# Refining a minibinder against a DUF192 protein, one mutation at a time

The target is a DUF192 domain-containing protein from Candidatus Colwellbacteria, or possibly one domain of it.

Target sequence: MKEIELYLKNRRLTVELADTLPRKAKGLMFRKKLESGKGMLFVFKKNQSIPIWMFGMRIPIDIIWINSAKEVVHIERDVEPCTSMHCPIMKSQTPSQYVLEVNAGLSNELGLTINELVSFNLI

Starting binder: DVYKRILKNEEFKKLLKEIKEKGATDEVLDKLDEFYKTNEDGKKLYDLYEKDVENDEGAVIYLLAAIFIYAHEEANQ

The two are predicted to dock like this:
């Protein structure tokens, strides 16, 4: 499992990379907890419409869409797990290249808003 | 078409069976990624997924992958 450091405002996170189709598809499914300072960064090849759902999730999270310039373009806060095949699909209207998933409440704790820069390196 | 071909592909079926037996481990997920990138049937889906999810087809492929993993991991319980 590949991990990188990512800064969300003043908060340092250690995030797992979901950079292949199967790893992105699994995401954080089945996880009973996400440790403090941990998360997952979904990496796509280009700016596009990225659908996210909570199918198979066991914990609530904040979902943060980030564009190719590493700017926050959309935030879904305190998103609950989904236990059925009728899970809502969430998307950003603004194209994004990354999706960051973290524990529910962190985005509110940090006062995270649209257009914030997120600092990380994939190389 | 591409969906019908992948569901009949013997290598794909073996990988899904491995999820059922061992769970969706990092090892099995990496084998699935290799399948999508090298297998003739897998690559056709992968190319559609990678092309651009601006249309709904790429999104469907991404979400279907999650459903297949969930179904086979759930059966492993």
């Amino acid at each position: 499992m590949k991990e990188i450091e990512l800064y969300l405002k003043n908060r340092r996170l250690t995030v797992e990379l979901a950079d292949t189709l199967p790893r992105k598809a699994k995401g954080l499914m089945f996880r009973k907890k996400l440790e403090s300072g941990k998360g997952m960064l979904f990496v796509f090849k280009k700016n596009q419409s990225i659908p996210i759902w909570m199918f198979g999730m066991r914990i609530p999270i904040d979902i943060i869409w980030i564009n190719s310039a590493k700017e926050v373009v959309h935030i879904e806060r305190d998103v609950e797990p989904c236990t059925s095949m009728h899970c809502p699909i969430m998307k950003s209207q603004t194209p994004s290249q990354y999706v960051l998933e973290v524990n529910a409440g962190l985005s509110n704790e940090l006062g995270l808003t649209i257009n914030e820069l997120v600092s990380f390196n994939l190389i | 078409d591409v969906y019908k071909r992948i569901l009949k592909n013997e290598e794909f079926k073996k990988l899904l069976k491995e999820i059922k037996e061992k769970g969706a481990t990092d090892e099995v997920l990496d084998k699935l990624d290799e399948f999508y990138k090298t297998n003739e049937d897998g690559k056709k889906l992968y190319d559609l997924y990678e092309k651009d999810v601006e249309n709904d087809e790429g999104a469907v492929i991404y979400l279907l992958a999650a459903i297949f993993i969930y179904a086979h991991e759930e059966a492993n319980q």

The site centres on a short target helix running from Leu21 to Lys26, which mixes nonpolar and positively charged side chains. Nearby target loops add hydrophobic surface at Met29, Phe30, Pro51, Trp53 and Phe55. The 77-residue binder meets this site with its third, fourth and fifth helices and adjoining loops.

All structures and binding effects here are computed, not measured. Each candidate carries one binder mutation and is compared with the template, the best design so far. Only a predicted improvement is carried forward.

## 1. Tyrosine 49 to phenylalanine

Changing tyrosine 49 to phenylalanine, in helix 4, is predicted to destabilize the complex severely. Tyr49 rests against target Leu21 and hydrogen-bonds to Lys24. Phenylalanine keeps the ring without the hydroxyl, but the candidate cannot be placed reliably on the target, so the cause remains unresolved.

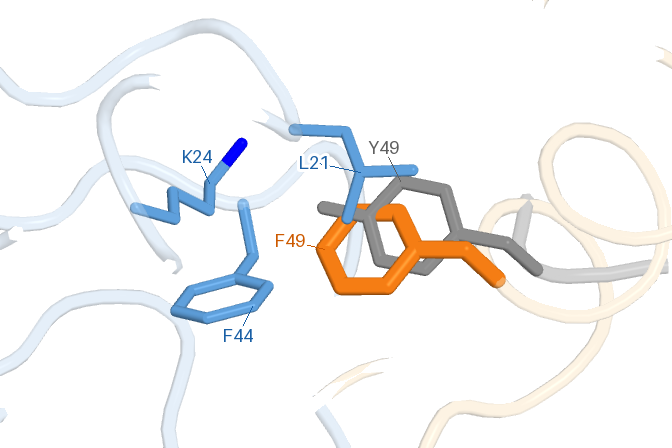
Tyrosine 49 (gray) to phenylalanine (orange), with target Leu21, Lys24 and Phe44 in blue. Throughout, dashed lines are the polar contacts of just the one model drawn; the text follows the consensus of the predictions, so the two can differ.

## 2. Tyrosine 62 to glutamine

In helix 5, tyrosine 62 to glutamine leaves predicted binding about the same. The ring lies against target Lys24 and Pro51, whereas glutamine meets Trp53. One contact may compensate for the others, and the template stays.

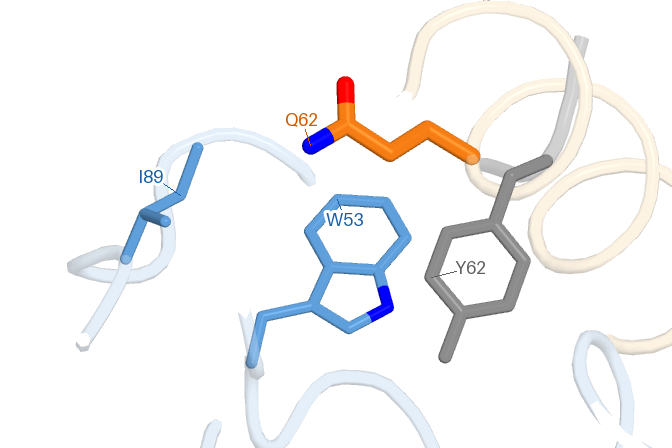
Tyrosine 62 to glutamine near target Trp53 and Ile89, with the old binder overlaid on the new pose.

## 3. Alanine 65 to leucine

Alanine 65 to leucine, also in helix 5, is expected to help, and this candidate becomes the template. Alanine only grazes target Leu21 and Ala25, and leucine extends that light contact to Pro22. Elsewhere, binder Asp33 gains a hydrogen bond to target Thr20 and a salt bridge to Arg23, while binder Glu50 switches its salt bridge from Lys45 to Lys24. Although some packing is lost, the benefit may come from this wider resettling.

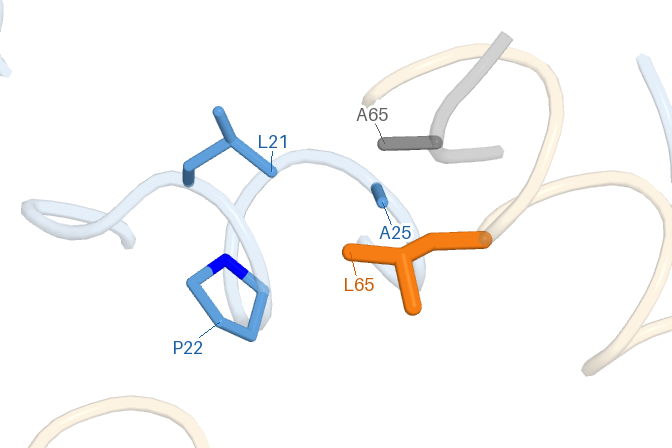
Alanine 65 to leucine beside target Leu21, Pro22 and Ala25.

## 4. Tyrosine 36 to phenylalanine

With tyrosine 36 changed to phenylalanine in helix 3, the candidate is predicted to bind better. Both rings sit against target Pro22, so the contacts do not explain the gain. Possibly this nonpolar spot favors a ring with no hydroxyl to strip of water. Phe36 joins the template.

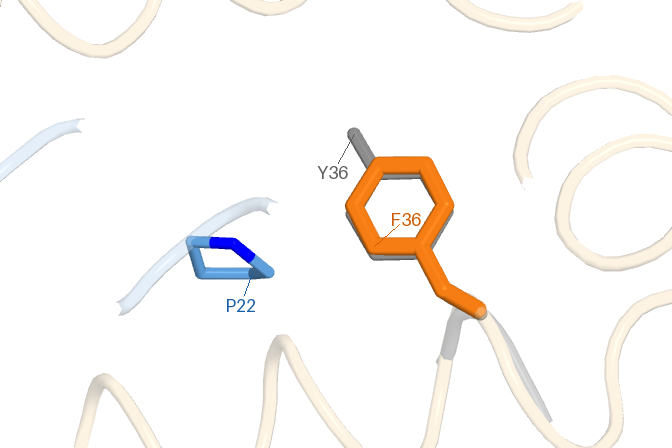
Tyrosine 36 to phenylalanine beside target Pro22.

## 5. Phenylalanine 68 to isoleucine

Little change is predicted for phenylalanine 68 to isoleucine, in helix 5. Neither side chain touches the target consistently, which may explain the tolerance. The neighbouring binder Ile69 picks up a contact with target Met29, to no evident advantage.

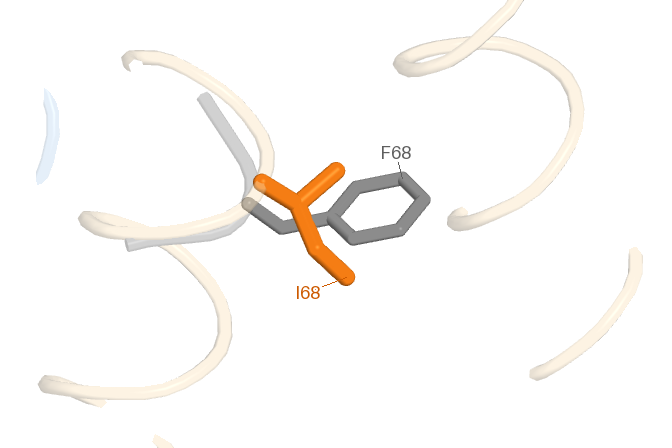
Phenylalanine 68 to isoleucine, with no target residue close enough to draw.

## 6. Valine 60 to alanine

Trimming valine 60 to alanine in helix 5 is expected to be neutral. The position makes no lasting target contact before or after, so the smaller side chain has little to lose. Binder Leu29 gains a contact with target Lys26, but the template keeps Val60.

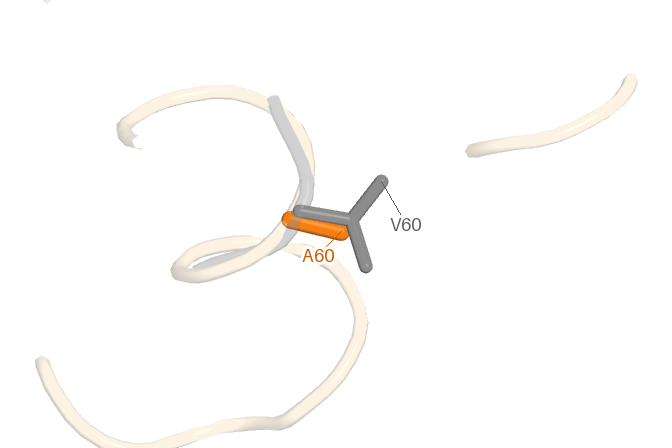
Valine 60 to alanine, with no target residue near enough to show.

## 7. Alanine 24 to tyrosine

Alanine 24 to tyrosine, in the loop before helix 3, is expected to hurt badly. Alanine nestles against target Lys26 and hydrogen-bonds to it through the backbone. Tyrosine still touches Lys26 but loses that bond, and binder Asp26 and Asp33 lose polar links to target Arg23, with Asp33 also releasing Thr20. The bulky ring may displace both the loop and the following helix.

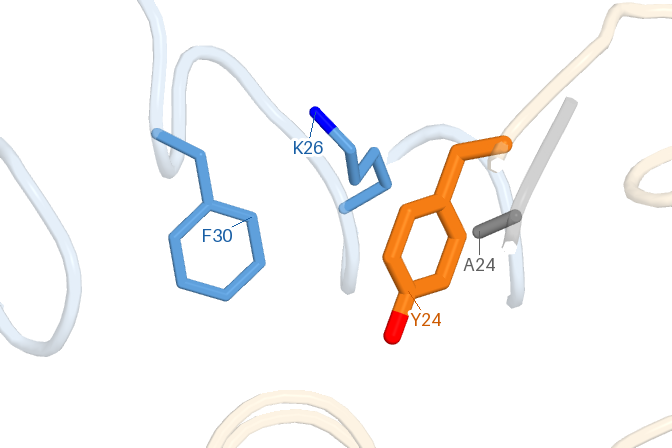
Alanine 24 to tyrosine near target Lys26 and Phe30.

## 8. Tyrosine 46 to glutamate

In helix 4, tyrosine 46 to glutamate is predicted to stabilize the complex, and the mutation is kept. Tyrosine leans on target Leu21 and hydrogen-bonds to the backbone of Asp19. Glutamate instead bonds to the backbone of Leu21, at the start of the target helix. The first turn of a helix has unpaired backbone NH groups and a partial positive charge, which plausibly makes a carboxylate a good partner.

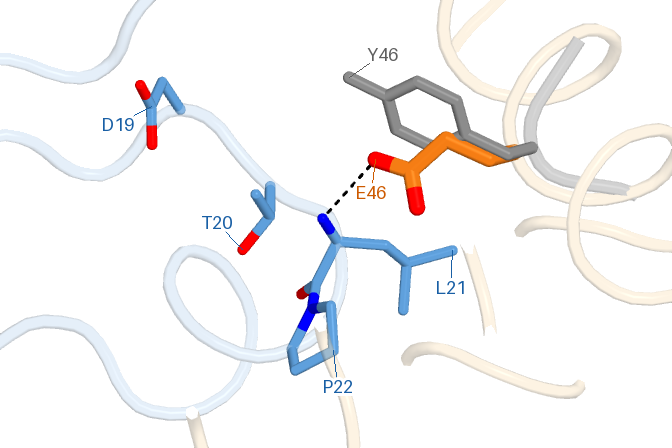
Tyrosine 46 to glutamate with target Asp19, Thr20, Leu21 and Pro22.

## 9. Glutamate 54 to tryptophan

Predicted binding holds steady when glutamate 54 becomes tryptophan, in the loop after helix 4. Both residues touch target Pro51. Glutamate's salt bridge to Lys91 gives way to a hydrogen bond with the backbone of target Ser49, apparently an even trade.

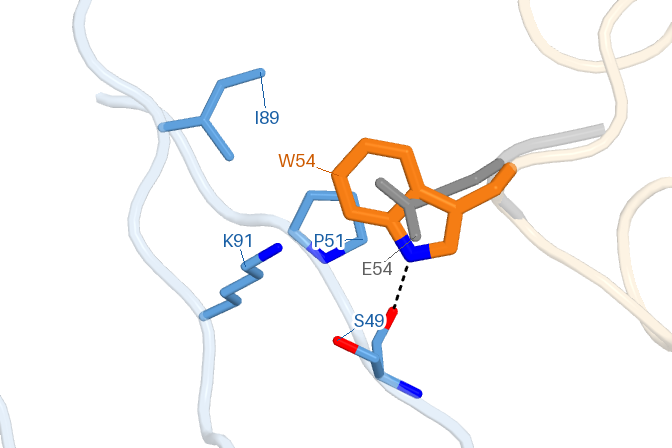
Glutamate 54 to tryptophan near target Ser49, Pro51, Ile89 and Lys91.

## 10. Tyrosine 49 to methionine

Tyrosine 49 to methionine is expected neither to help nor to hurt. In this template, the ring contacts target Leu21, Lys24 and Phe44, while methionine reaches only Leu21. Binder Glu46 and Glu50 lose polar contacts, but binder Phe36, Tyr62 and Leu65 all close in on Leu21. A flexible, nonpolar chain may allow enough repacking to offset the losses.

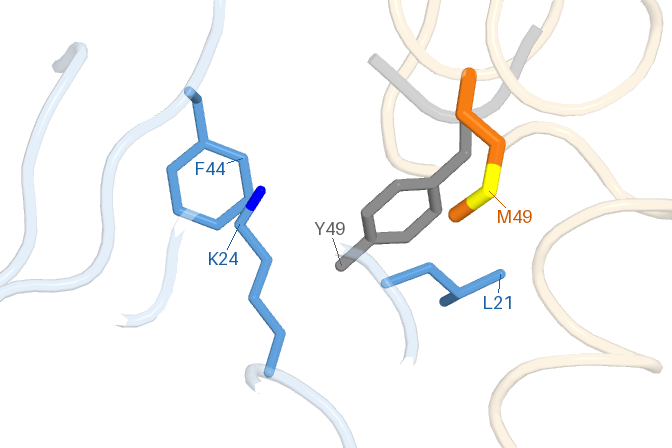
Tyrosine 49 to methionine with target Leu21, Lys24 and Phe44.

## 11. Tyrosine 62 to glutamine

On the updated template, tyrosine 62 to glutamine again makes little predicted difference. Tyrosine now spans target Lys24, Ala25 and Trp53, and glutamine retains only Ala25. A residue can touch a broad patch without being essential to the modelled complex.

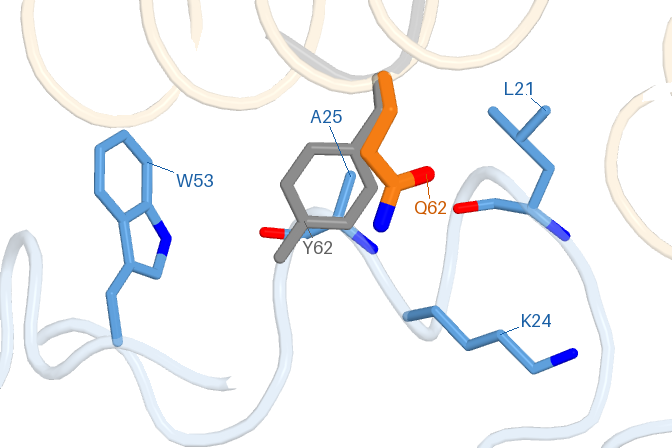
Tyrosine 62 to glutamine with target Leu21, Lys24, Ala25 and Trp53.

## 12. Tyrosine 49 to alanine

The candidate carrying tyrosine 49 to alanine is predicted to bind worse. Alanine loses target Lys24 and Phe44 and scarcely reaches Leu21. Binder Glu46 and Tyr62 gain contact with Leu21, but helix 5 gives up contacts with target Pro22, Met29 and Trp53. Since methionine is tolerated, reach probably matters here, although size alone cannot explain the phenylalanine result.

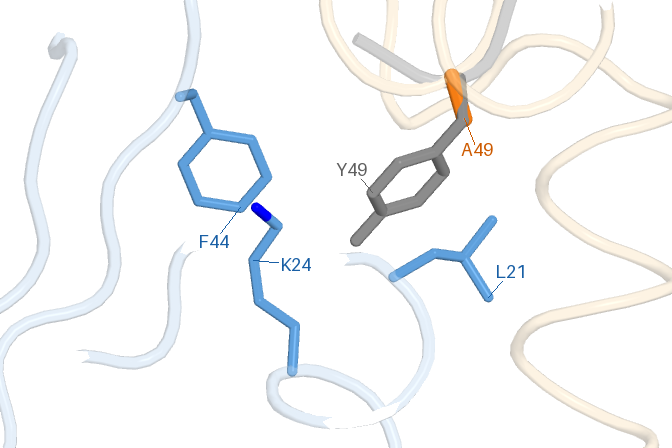
Tyrosine 49 to alanine with target Leu21, Lys24 and Phe44.

## 13. Glutamate 73 to glutamine

Near the end of helix 5, glutamate 73 to glutamine has no appreciable predicted effect. The two similarly shaped side chains both lie against target Phe30, suggesting that this contact does not need the negative charge.

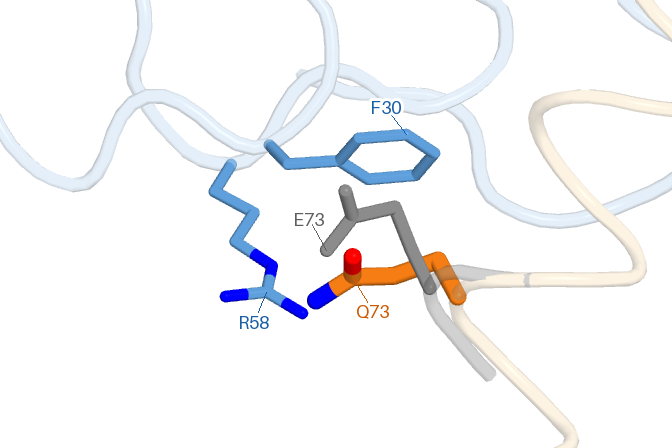
Glutamate 73 to glutamine near target Phe30 and Arg58.

## 14. Phenylalanine 36 to leucine

Phenylalanine 36 to leucine is predicted to destabilize the complex. Leucine still meets target Pro22, but other contacts shift: the binder gains packing at target Lys26 and Phe30 and loses some at Ala25, Pro51 and Phe55. Aromatic faces often pair well with proline rings, so being nonpolar may not be enough here.

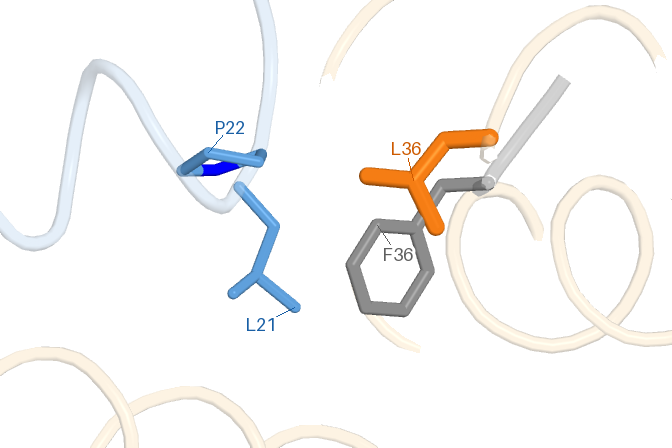
Phenylalanine 36 to leucine beside target Leu21 and Pro22.

## 15. Phenylalanine 36 to tyrosine

Reverting phenylalanine 36 to tyrosine is expected to hurt, in agreement with candidate 4. The contact with target Pro22 persists and offers no explanation by itself. Together, the variants suggest a preference for an aromatic ring without a polar tip, and Phe36 stays.

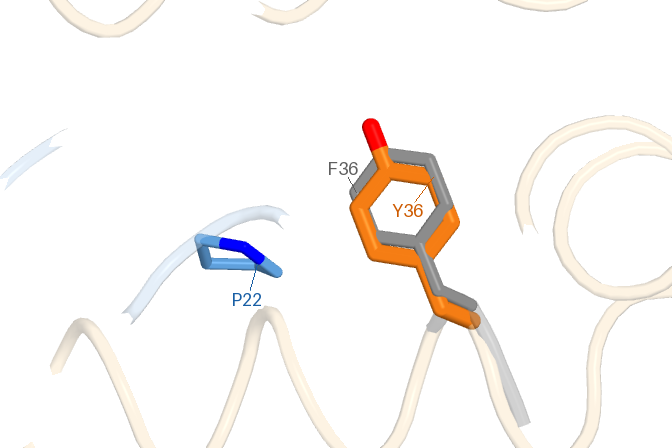
Phenylalanine 36 to tyrosine beside target Pro22.

## 16. Alanine 24 to tryptophan

When alanine 24 becomes tryptophan, the candidate is predicted to bind worse. Like tyrosine, tryptophan touches target Lys26 but forfeits the backbone hydrogen bond. Binder Asp26 also loses its salt bridge to target Arg23. Despite added packing elsewhere, a large ring again seems to disturb the polar contacts around this loop.

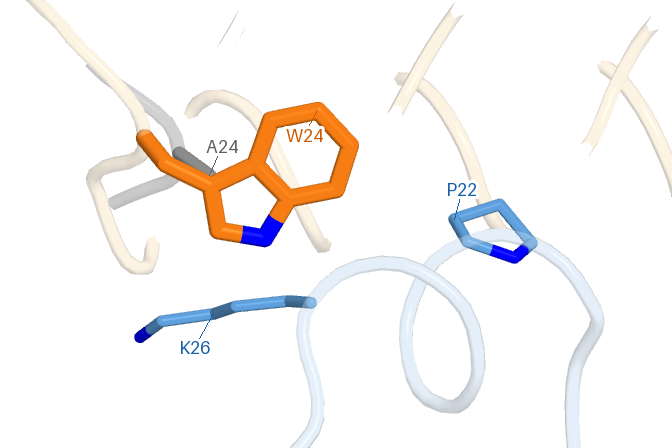
Alanine 24 to tryptophan near target Pro22 and Lys26.

## 17. Glutamate 74 to lysine

Glutamate 74 to lysine, a charge reversal late in helix 5, is predicted to be roughly neutral. Glutamate only brushes target Phe30 and Arg58, while lysine settles against Phe30. The position is probably too peripheral for its charge to matter much.

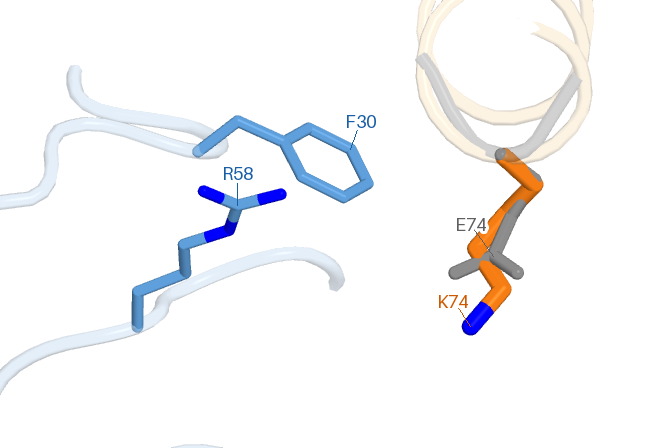
Glutamate 74 to lysine near target Phe30 and Arg58.

## 18. Tyrosine 70 to isoleucine

With tyrosine 70 changed to isoleucine in helix 5, the candidate is predicted to bind about as well as the template. Isoleucine keeps contact with target Met29, Phe30 and Phe55 but loses Gly56. Among nearby shifts, binder Glu73 gains a salt bridge to target Arg58. This hydrophobic patch appears to accept either a ring or a branched chain, and Tyr70 remains.

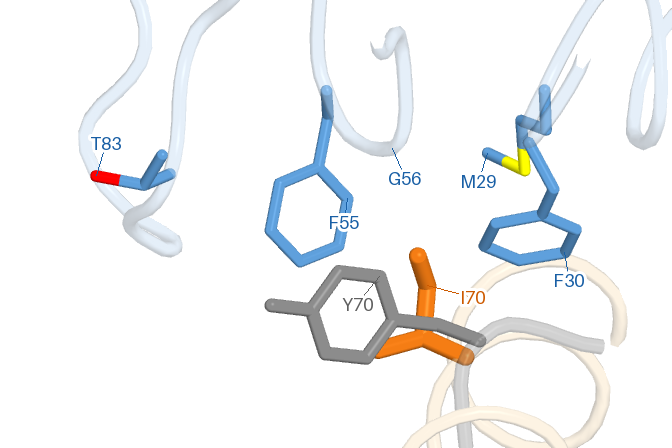
Tyrosine 70 to isoleucine with target Met29, Phe30, Phe55 and Gly56.

## The resulting design

The best design is candidate 8, which combines alanine 65 to leucine, tyrosine 36 to phenylalanine and tyrosine 46 to glutamate. It is predicted to bind far better than the starting binder, and its interface is modelled with confidence.

Final binder: DVYKRILKNEEFKKLLKEIKEKGATDEVLDKLDEFFKTNEDGKKLEDLYEKDVENDEGAVIYLLLAIFIYAHEEANQ

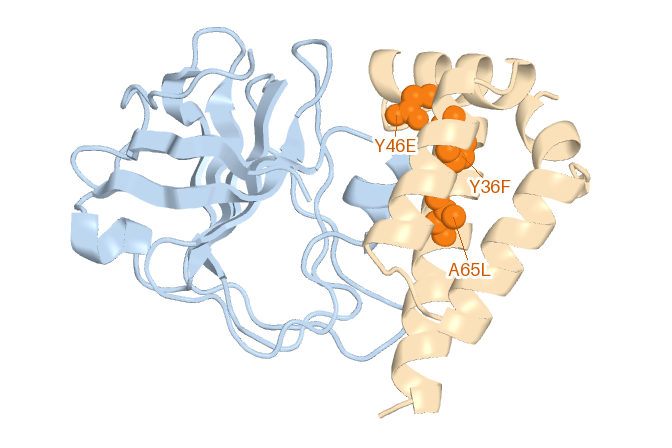
The final complex, with the target pale blue, the binder pale orange and the mutated side chains as orange spheres.

## What this target wants from a binder

The predictions favor nonpolar cover for the target's short helix. Binder Phe36 meets Pro22, outperforming both tyrosine and leucine, while binder Leu29, Leu32 and Leu65 surround the same proline. Binder Tyr49 spans target Leu21, Lys24 and Phe44. Methionine can stand in for it, but alanine is disfavored, as is phenylalanine in the starting design.

Around this core, the predictions favor acidic partners. Binder Glu46 engages the backbone at the start of the target helix. Binder Asp26, Asp30 and Asp33 pair with target Arg23, and binder Glu50 with Lys24, although no mutation tests those four directly.

Helix 5 of the binder covers target Met29, Phe30, Trp53 and Phe55 with largely hydrophobic side chains, and positions 62, 70, 73 and 74 show some latitude. Binder position 24 appears less forgiving: the predictions favor keeping alanine, with its backbone hydrogen bond to target Lys26, and avoiding large aromatic residues there.